Student: The target is a bacterial universal stress family protein: MEKSILVAISDSASSRAVLDCVETLFLNDKEVKITLCHIFRQPSASSELMGKKFTAKETKRREAILLDARARIVNWGGDPARIHTLLAAEPYPTVADGIIDQQKKYHYDIIVIGRKKMSKAEEFVMGDASVRLVRAIEDASILVVKTRQK

The starting design is a 70-residue minibinder: MIKKVILSLDEDGKKLKVKAIKEDGSEEEIELNAKGPIDNVAVSVSDDGIILVEFETNDFDIAMYKYVKN

In silico complex, binder last:
């Protein structure tokens, strides 16, 4: 049975460590399907005042980030037929709400998120958030990638 | 309720299996098949059914959370 992986990609160039981890953990298995997902928290109904051109520009920029990430995975030997992109553009209250929404629409076995090495207080908060997320989703594992400082 | 968790790592240290066995005998399993060795595996289980598996591979520190509901 094909295993389905959702990989959360940030809107910055800092996603490299997450992609390196995905290559290490998942590309050795030819039956894995990977969806590279970005949660674009769009403004609420009042976003009409901020202009449709700004929203379209940000959408295009975020799509380019996803396409670049896919290209990197394919260049590392990922099967292009199994590497997908998903831009979830809704007025989500939080990124976590966006991830939960994707799990409701499509089943994923593992959800991969990344984080940078943080202070002890920040690491405590992030671990608690991961527990809350996995409990809210229930039917997927949450895999947190922590970058070591070299 | 989780009765036990079984960890296995293959001879090359690259395939990690985590099997949770519930009190009713049902099982849930996660398998990771890494390109490089998986080291320093630690597991913990909370009273409310959260399994946390921590390990290292290719200079990454990984924390994997799985909820096993009753």
């Amino acid at each position: 049975m094909e295993k389905s992986i959702l990989v959360a990609i940030s809107d910055s160039a800092s996603s490299r460590a997450v992609l390196d981890c995905v290559e290490t953990l998942f590309l050795n298995d030819k039956e894995v399907k990977i969806t590279l997902c970005h949660i674009f928290r769009q403004p609420s109904a009042s976003s009409e005042l901020m202009g449709k051109k700004f929203t379209a520009k940000e959408t295009k920029r975020r799509e380019a980030i996803l396409l670049d990430a896919r290209a990197r995975i394919v260049n590392w030997g990922g099967d292009p037929a199994r590497i997908h992109t998903l831009l979830a553009a809704e007025p989500y209250p939080t990124v976590a709400d966006g991830i939960i929404d994707q799990q409701k629409k499509y089943h994923y076995d593992i959800i991969v998120i990344g984080r940078k090495k943080m202070s002890k207080a920040e690491e405590f908060v992030m671990g608690d958030a991961s527990v809350r997320l996995v409990r809210a989703i229930e039917d997927a594992s949450i895999l947190v990638v922590k970058t070591r400082q070299k | 309720m989780i009765k036990k968790v079984i960890l296995s790592l293959d001879e090359d240290g690259k395939k990690l299996k985590v099997k949770a066995i519930k009190e009713d005998g049902s099982e849930e399993e996660i398998e990771l098949n890494a390109k490089g060795p998986i080291d320093n595996v630690a597991v913990s289980v909370s009273d409310d059914g959260i399994i946390l598996v921590e390990f290292e591979t290719n200079d990454f520190d990984i924390a994997m959370y799985k909820y096993v509901k009753n």

Where do they meet?

Tutor: The binder's last strand pairs with a target strand, with backbone hydrogen bonds from binder D61, A63 and Y65 to target K146, V144 and I142. On one side, binder F60 and I62 face the target helix carrying D20, C21 and L25. On the other, binder Y65 and Y67 lie against target V134. All structures and effects here are computed predictions, plausible but unverified by measurement.

Student: The start is our working design. Does the substitution D61A gain or lose affinity?

Tutor: It loses predicted affinity, so D61 stays. Alanine keeps the backbone bond to target K146 but gives up the packing against K146 and R148 and the salt bridge to R148. In this setting, those losses probably explain the drop.

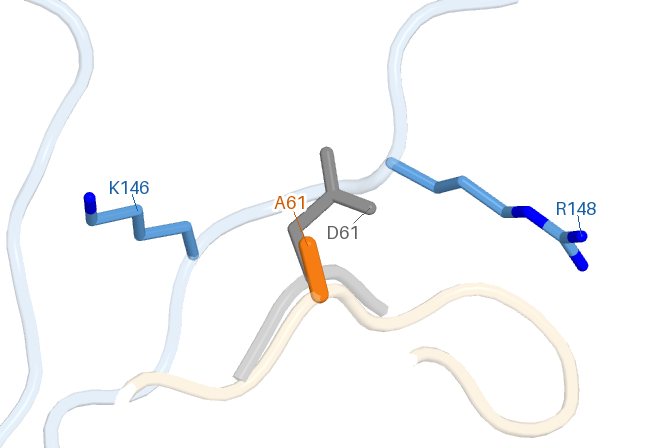
D61A beside target K146 and R148, with the old side chain gray, the new one orange and target residues blue. Here and below, any dashes link polar atoms that lie close in one sampled model; only those that persist from model to model count as bonds in the text.

Student: Say what I50A does to the interaction.

Tutor: It greatly loosens the predicted interaction, and is dropped. Binder I50, on the fifth strand, rests against target V131. With alanine, the binder cannot be placed reliably, which suggests that hydrophobic bulk here supports the interface, the binder's fold, or both.

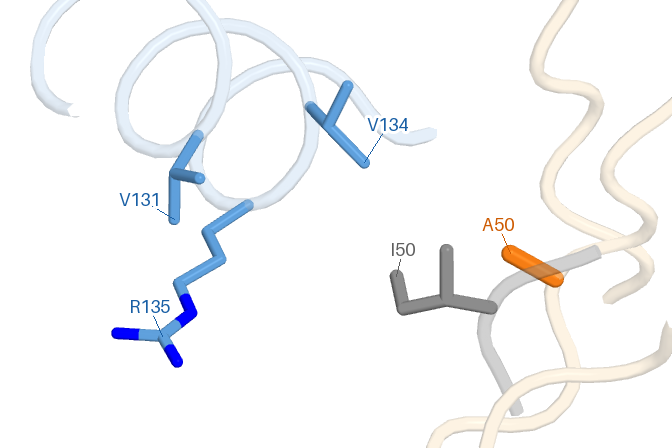
I50A with target V131, V134 and R135.

Student: Is K66R an improvement over the working design?

Tutor: Yes, a predicted improvement, and it is carried forward. On the last strand, lysine only grazes target V134 and S141. Arginine lies against target D139 and A140 and hydrogen-bonds to their backbone. Its broad guanidinium group plausibly suits the carbonyls of that loop.

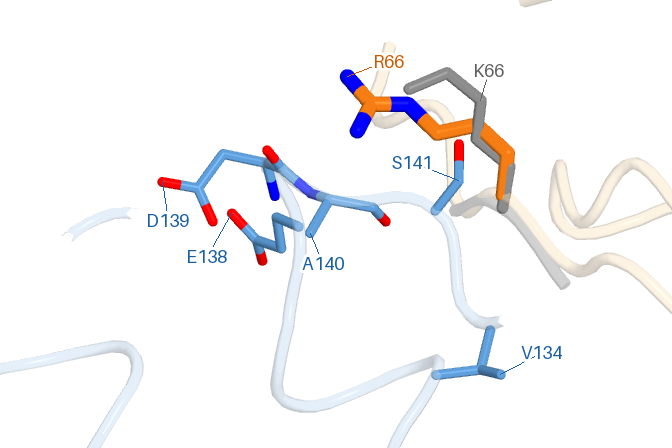
K66R with target V134, D139, A140 and S141.

Student: Do A63I, Y65F, Y67L and K69E together compromise recognition?

Tutor: Yes, predicted recognition is severely compromised, and none is kept. In the working design, A63 and Y65 pair with the target strand, both tyrosines touch target V134, and K69 forms a salt bridge with target E138. The variant has no dependable placement. Glutamate might repel E138, but no single substitution can be blamed.

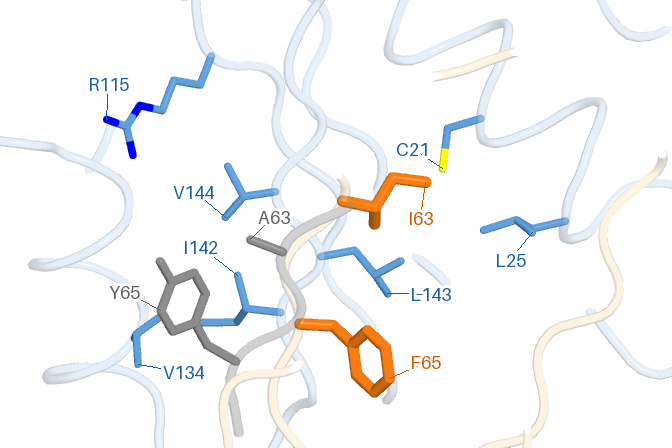
Y65F and A63I with target V134, I142, L143 and V144.

Student: How does A63T look for binding?

Tutor: Very poor; modelled binding deteriorates sharply, so A63 stays. The backbone bond to target V144 survives, but binder I30, F55 and T57 lose their contacts with target I110, L25 and R148, while new ones form at target E23 and T24. Threonine branches right beside the backbone, which may shift how the binder sits.

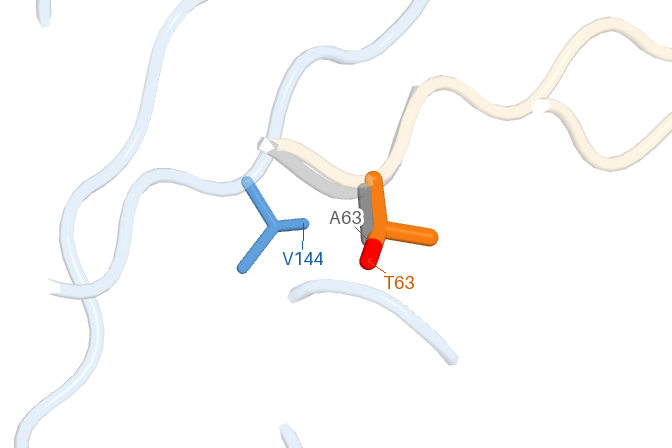
A63T with target V144.

Student: Do D61S, I62V, R66K and Y67Q leave affinity intact?

Tutor: No, predicted affinity drops, and the working design stands. Serine loses the salt bridge to target R148. The shorter valine keeps target L143 but no longer reaches L25 or V145, and lysine gives up the bonds to target D139 and A140. Glutamine gains a hydrogen bond to the target's V134 backbone, but the gains apparently fall short of the losses.

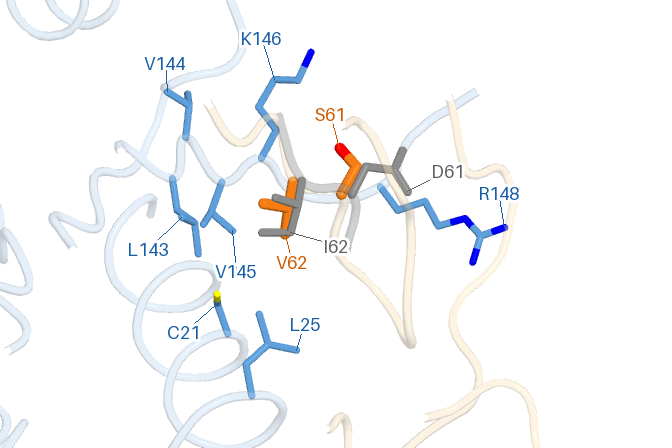
I62V and D61S with target L25, L143, V145, K146 and R148.

Student: Tell me whether a design with G36T, D48A, M64L and Y65I gains or loses affinity.

Tutor: It loses computed affinity and is set aside. Alanine removes the salt bridge to target R135, leucine loses target S141, and isoleucine loses target V144. Binder position 36 only skims target T24 either way. Any of these losses could contribute.

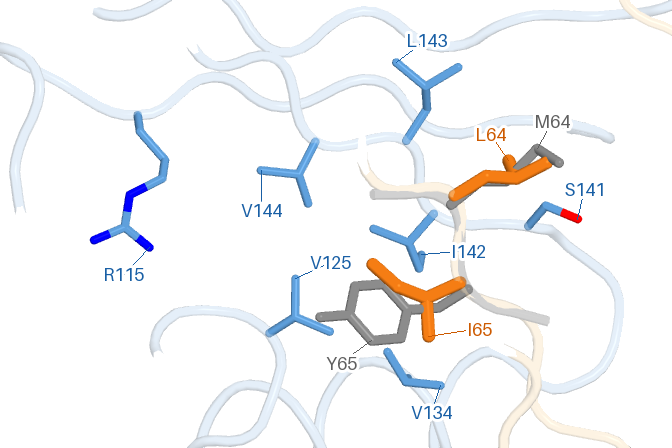
Y65I and M64L with target V134, S141, L143 and V144.

Student: What does M64V alone do to the interaction?

Tutor: It loosens the modelled interaction, so M64 stays. Methionine spans target S141 and L143, whereas valine touches just L143, as leucine does. A long, flexible side chain seems better able to cover this stretch of the target strand.

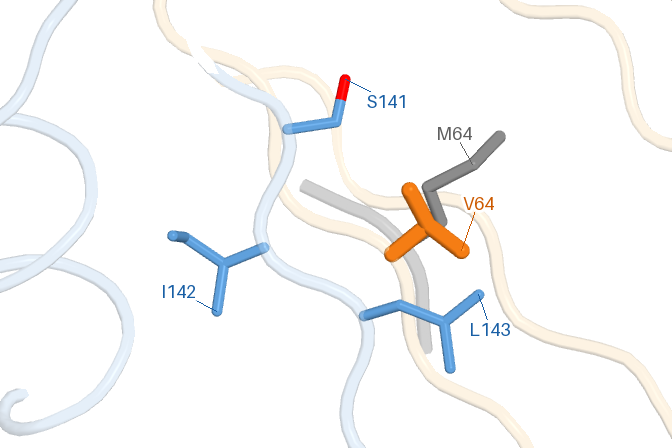
M64V with target S141, I142 and L143.

Student: Is A34P an improvement?

Tutor: No, it is a large predicted step backward, and is not kept. In a binder loop, A34 makes a backbone hydrogen bond to target N28. Proline loses it and sits against target T24 and L25 instead. Its ring lacks an amide hydrogen and restricts the backbone, so it may distort the loop.

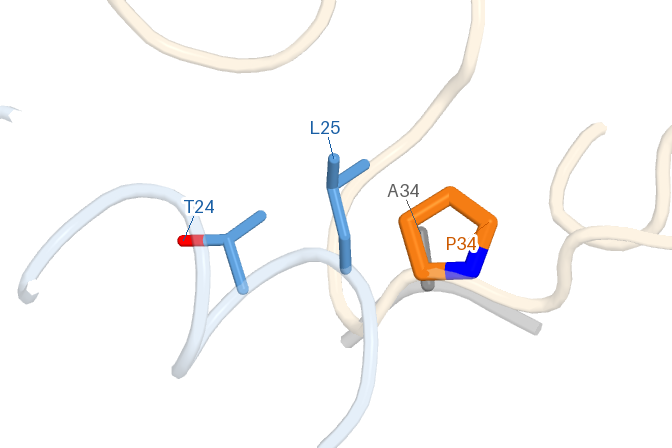
A34P with target T24 and L25.

Student: Do L32D, D48E, E56D and R66K compromise recognition?

Tutor: Yes, computed recognition suffers badly, and all are dropped. The original residues provide packing against target F26, salt bridges to target R135 and R148, and bonds to target D139 and A140. The variant's position is too uncertain to assign contacts. A charge replacing the hydrophobic binder L32 is one suspect, and losing the helpful arginine is another.

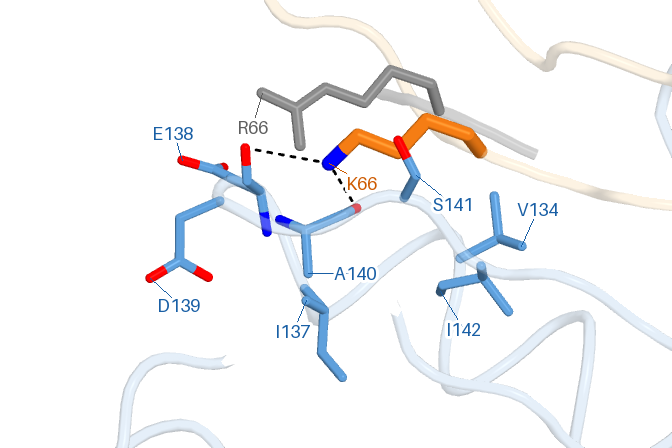
R66K with target D139, A140 and S141.

Student: How do I30F, A34S, F60L and D61A look together?

Tutor: Promising: predicted binding improves, and this becomes the working design. Leucine keeps target D20 and C21 and reaches A17, while letting go of T24, L25 and V145. Alanine at 61 loses the salt bridge to target R148 but nestles against K146. Binder F30 and S34 lose their predecessors' contacts with target I110 and N28, and binder K35 gains a salt bridge to target E23. Since D61A alone is unfavorable in the starting design, its new surroundings may offset the cost, but this comparison cannot assign credit.

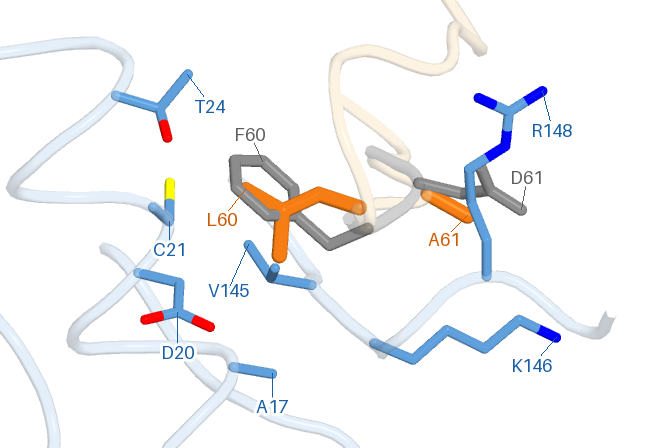
F60L and D61A with target A17, D20, C21, K146 and R148.

Student: Do N58H, L60I, A63Y and Y67H leave affinity intact?

Tutor: Yes, expected affinity is about the same, so the working design stands. H58 adds contact with target T24, I60 with target V145, and Y63 with target M118 and K146, while H67 bonds to the target's V134 backbone. Binder D48 loses its salt bridge to target R135, so gains and losses may cancel.

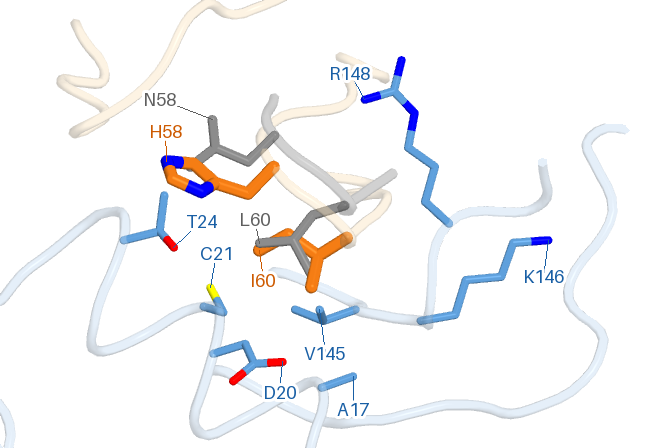
L60I and N58H with target A17, C21, T24, V145 and R148.

Student: Does a design with S34A, L60F, A61S and M64I gain or lose affinity?

Tutor: It loses predicted affinity and is not adopted. Phenylalanine trades target A17 for T24 and V145, serine keeps only the backbone bond to target K146, and isoleucine loses target S141. Binder position 34 stays marginal. Binder N58 and D59 also lose their backbone bonds to target R148, though binder T57 gains one.

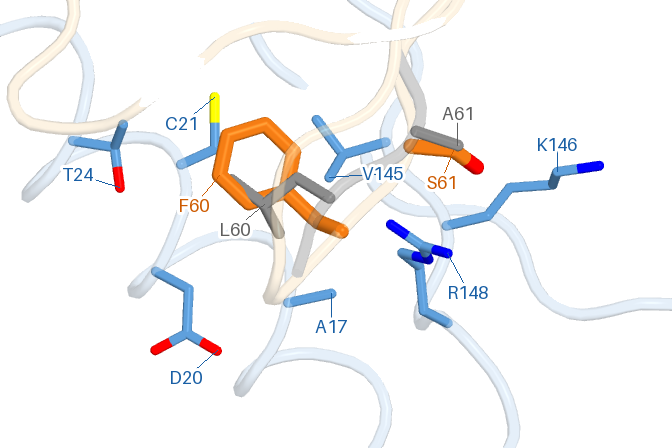
L60F and A61S with target A17, T24, V145 and K146.

Student: Say what L60F does by itself.

Tutor: It loosens the predicted interaction, so L60 stays. Again the ring touches target T24 and V145 and misses A17. With position 60 now isolated, leucine appears to fit this helix surface better than a rigid aromatic ring, at least in the working design.

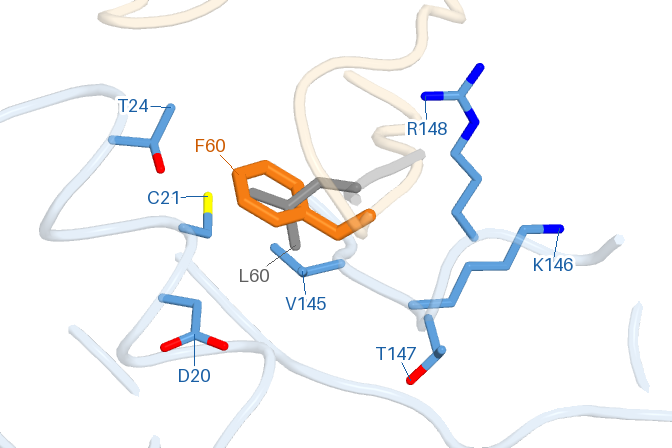
L60F with target D20, C21, T24 and V145.

Student: Is N33H an improvement over the working design?

Tutor: No, predicted binding is on par, and N33 stays. On the binder's third strand, both residues merely brush target T24 and L25, so the side chain probably contributes little.

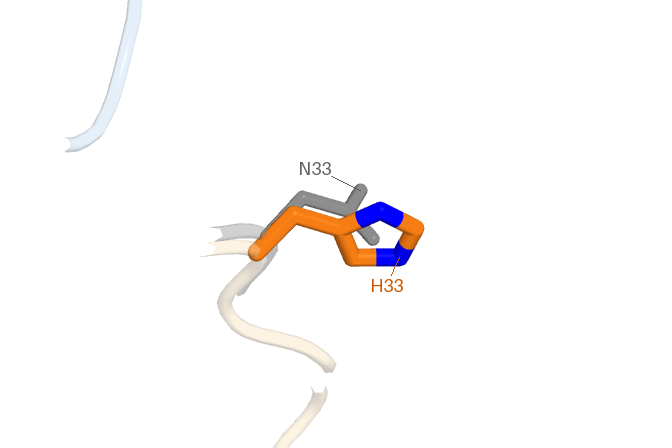
N33H, with no target residue near enough to be drawn.

Student: Does D59L compromise recognition?

Tutor: No, modelled recognition is essentially unaffected, and D59 stays. This loop residue bonds to target R148 backbone to backbone, which leucine does too. The negative charge seems dispensable.

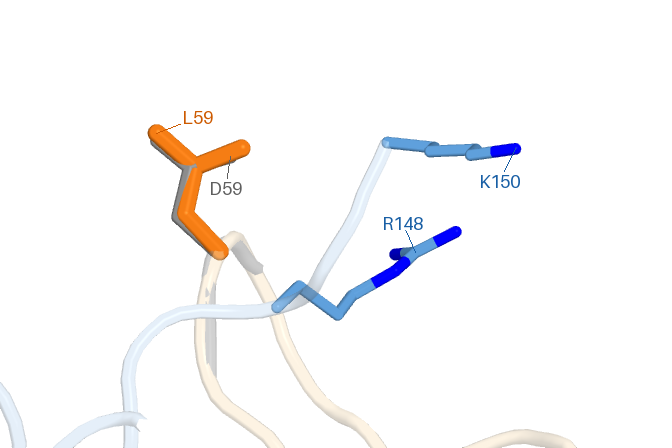
D59L with target R148 and K150.

Student: How do K35S, V45T, L60F and A61Y look for binding?

Tutor: Very poor; predicted binding falls steeply, and none is kept. Serine retains the backbone bond to target T24 but loses lysine's salt bridge to target E23 and its packing against E23, T24 and N28. Binder N58 and D59 lose their bonds to target R148. Binder positions 60 and 61 keep their partners, and 45 has no lasting target contact either way. Losing the lysine may add to the cost of L60F, but the effects cannot be separated.

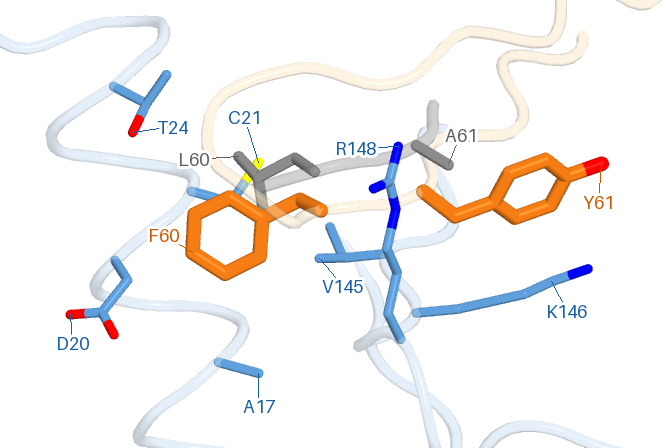
L60F and A61Y with target A17, D20, C21 and K146.

Student: Does A63D leave affinity intact?

Tutor: Yes, predicted affinity is intact, and without a gain A63 stays. Both residues make the backbone bond to target V144. Aspartate is tolerated here, as is tyrosine in combination, while designs with threonine or isoleucine fare badly. Branching beside the backbone may matter more than size, although those designs differ elsewhere too.

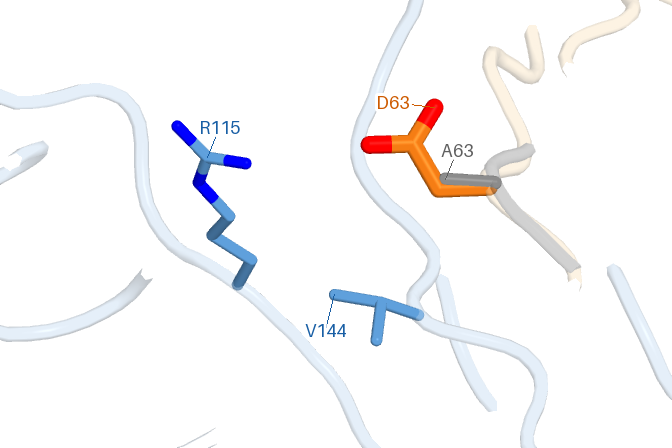
A63D with target R115 and V144.

Student: Which design comes out best overall?

Tutor: The one carrying K66R plus I30F, A34S, F60L and D61A. It is predicted to bind better than the start, with a confidently modelled interface. Its sequence is: MIKKVILSLDEDGKKLKVKAIKEDGSEEEFELNSKGPIDNVAVSVSDDGIILVEFETNDLAIAMYRYVKN

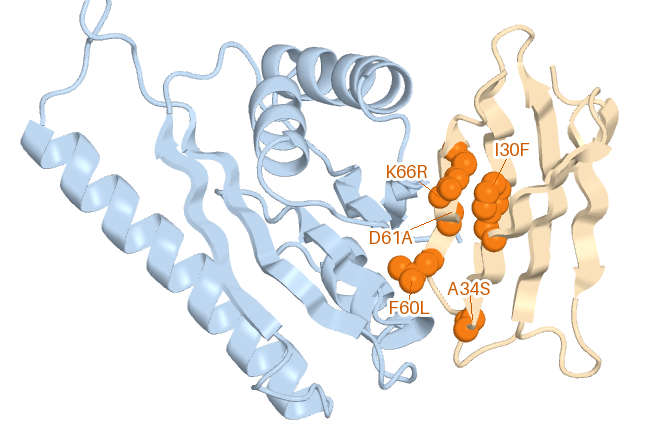
The whole final complex, with the target pale blue, the binder pale orange and side chains that differ from the start as orange spheres.

Student: What does this target want from a binder?

Tutor: The predictions favor a strand whose positions 61, 63 and 65 pair with the backbone of target K146, V144 and I142. Along it, single substitutions support leucine over phenylalanine at 60 against the target helix, a long methionine at 64 across target S141 and L143, and arginine over lysine at 66, which in the final design bonds to target S141. They also support a bulky hydrophobic residue at binder position 50.

Less certainly, since the evidence comes from combined substitutions, they favor keeping binder I62 and Y65 for hydrophobic packing, and binder K35, D48 and E56 for salt bridges to target E23, R135 and R148. Binder positions 33 and 59 look tolerant. The predictions argue against proline at 34, threonine or possibly isoleucine at 63, and shorter side chains at 50 or 64.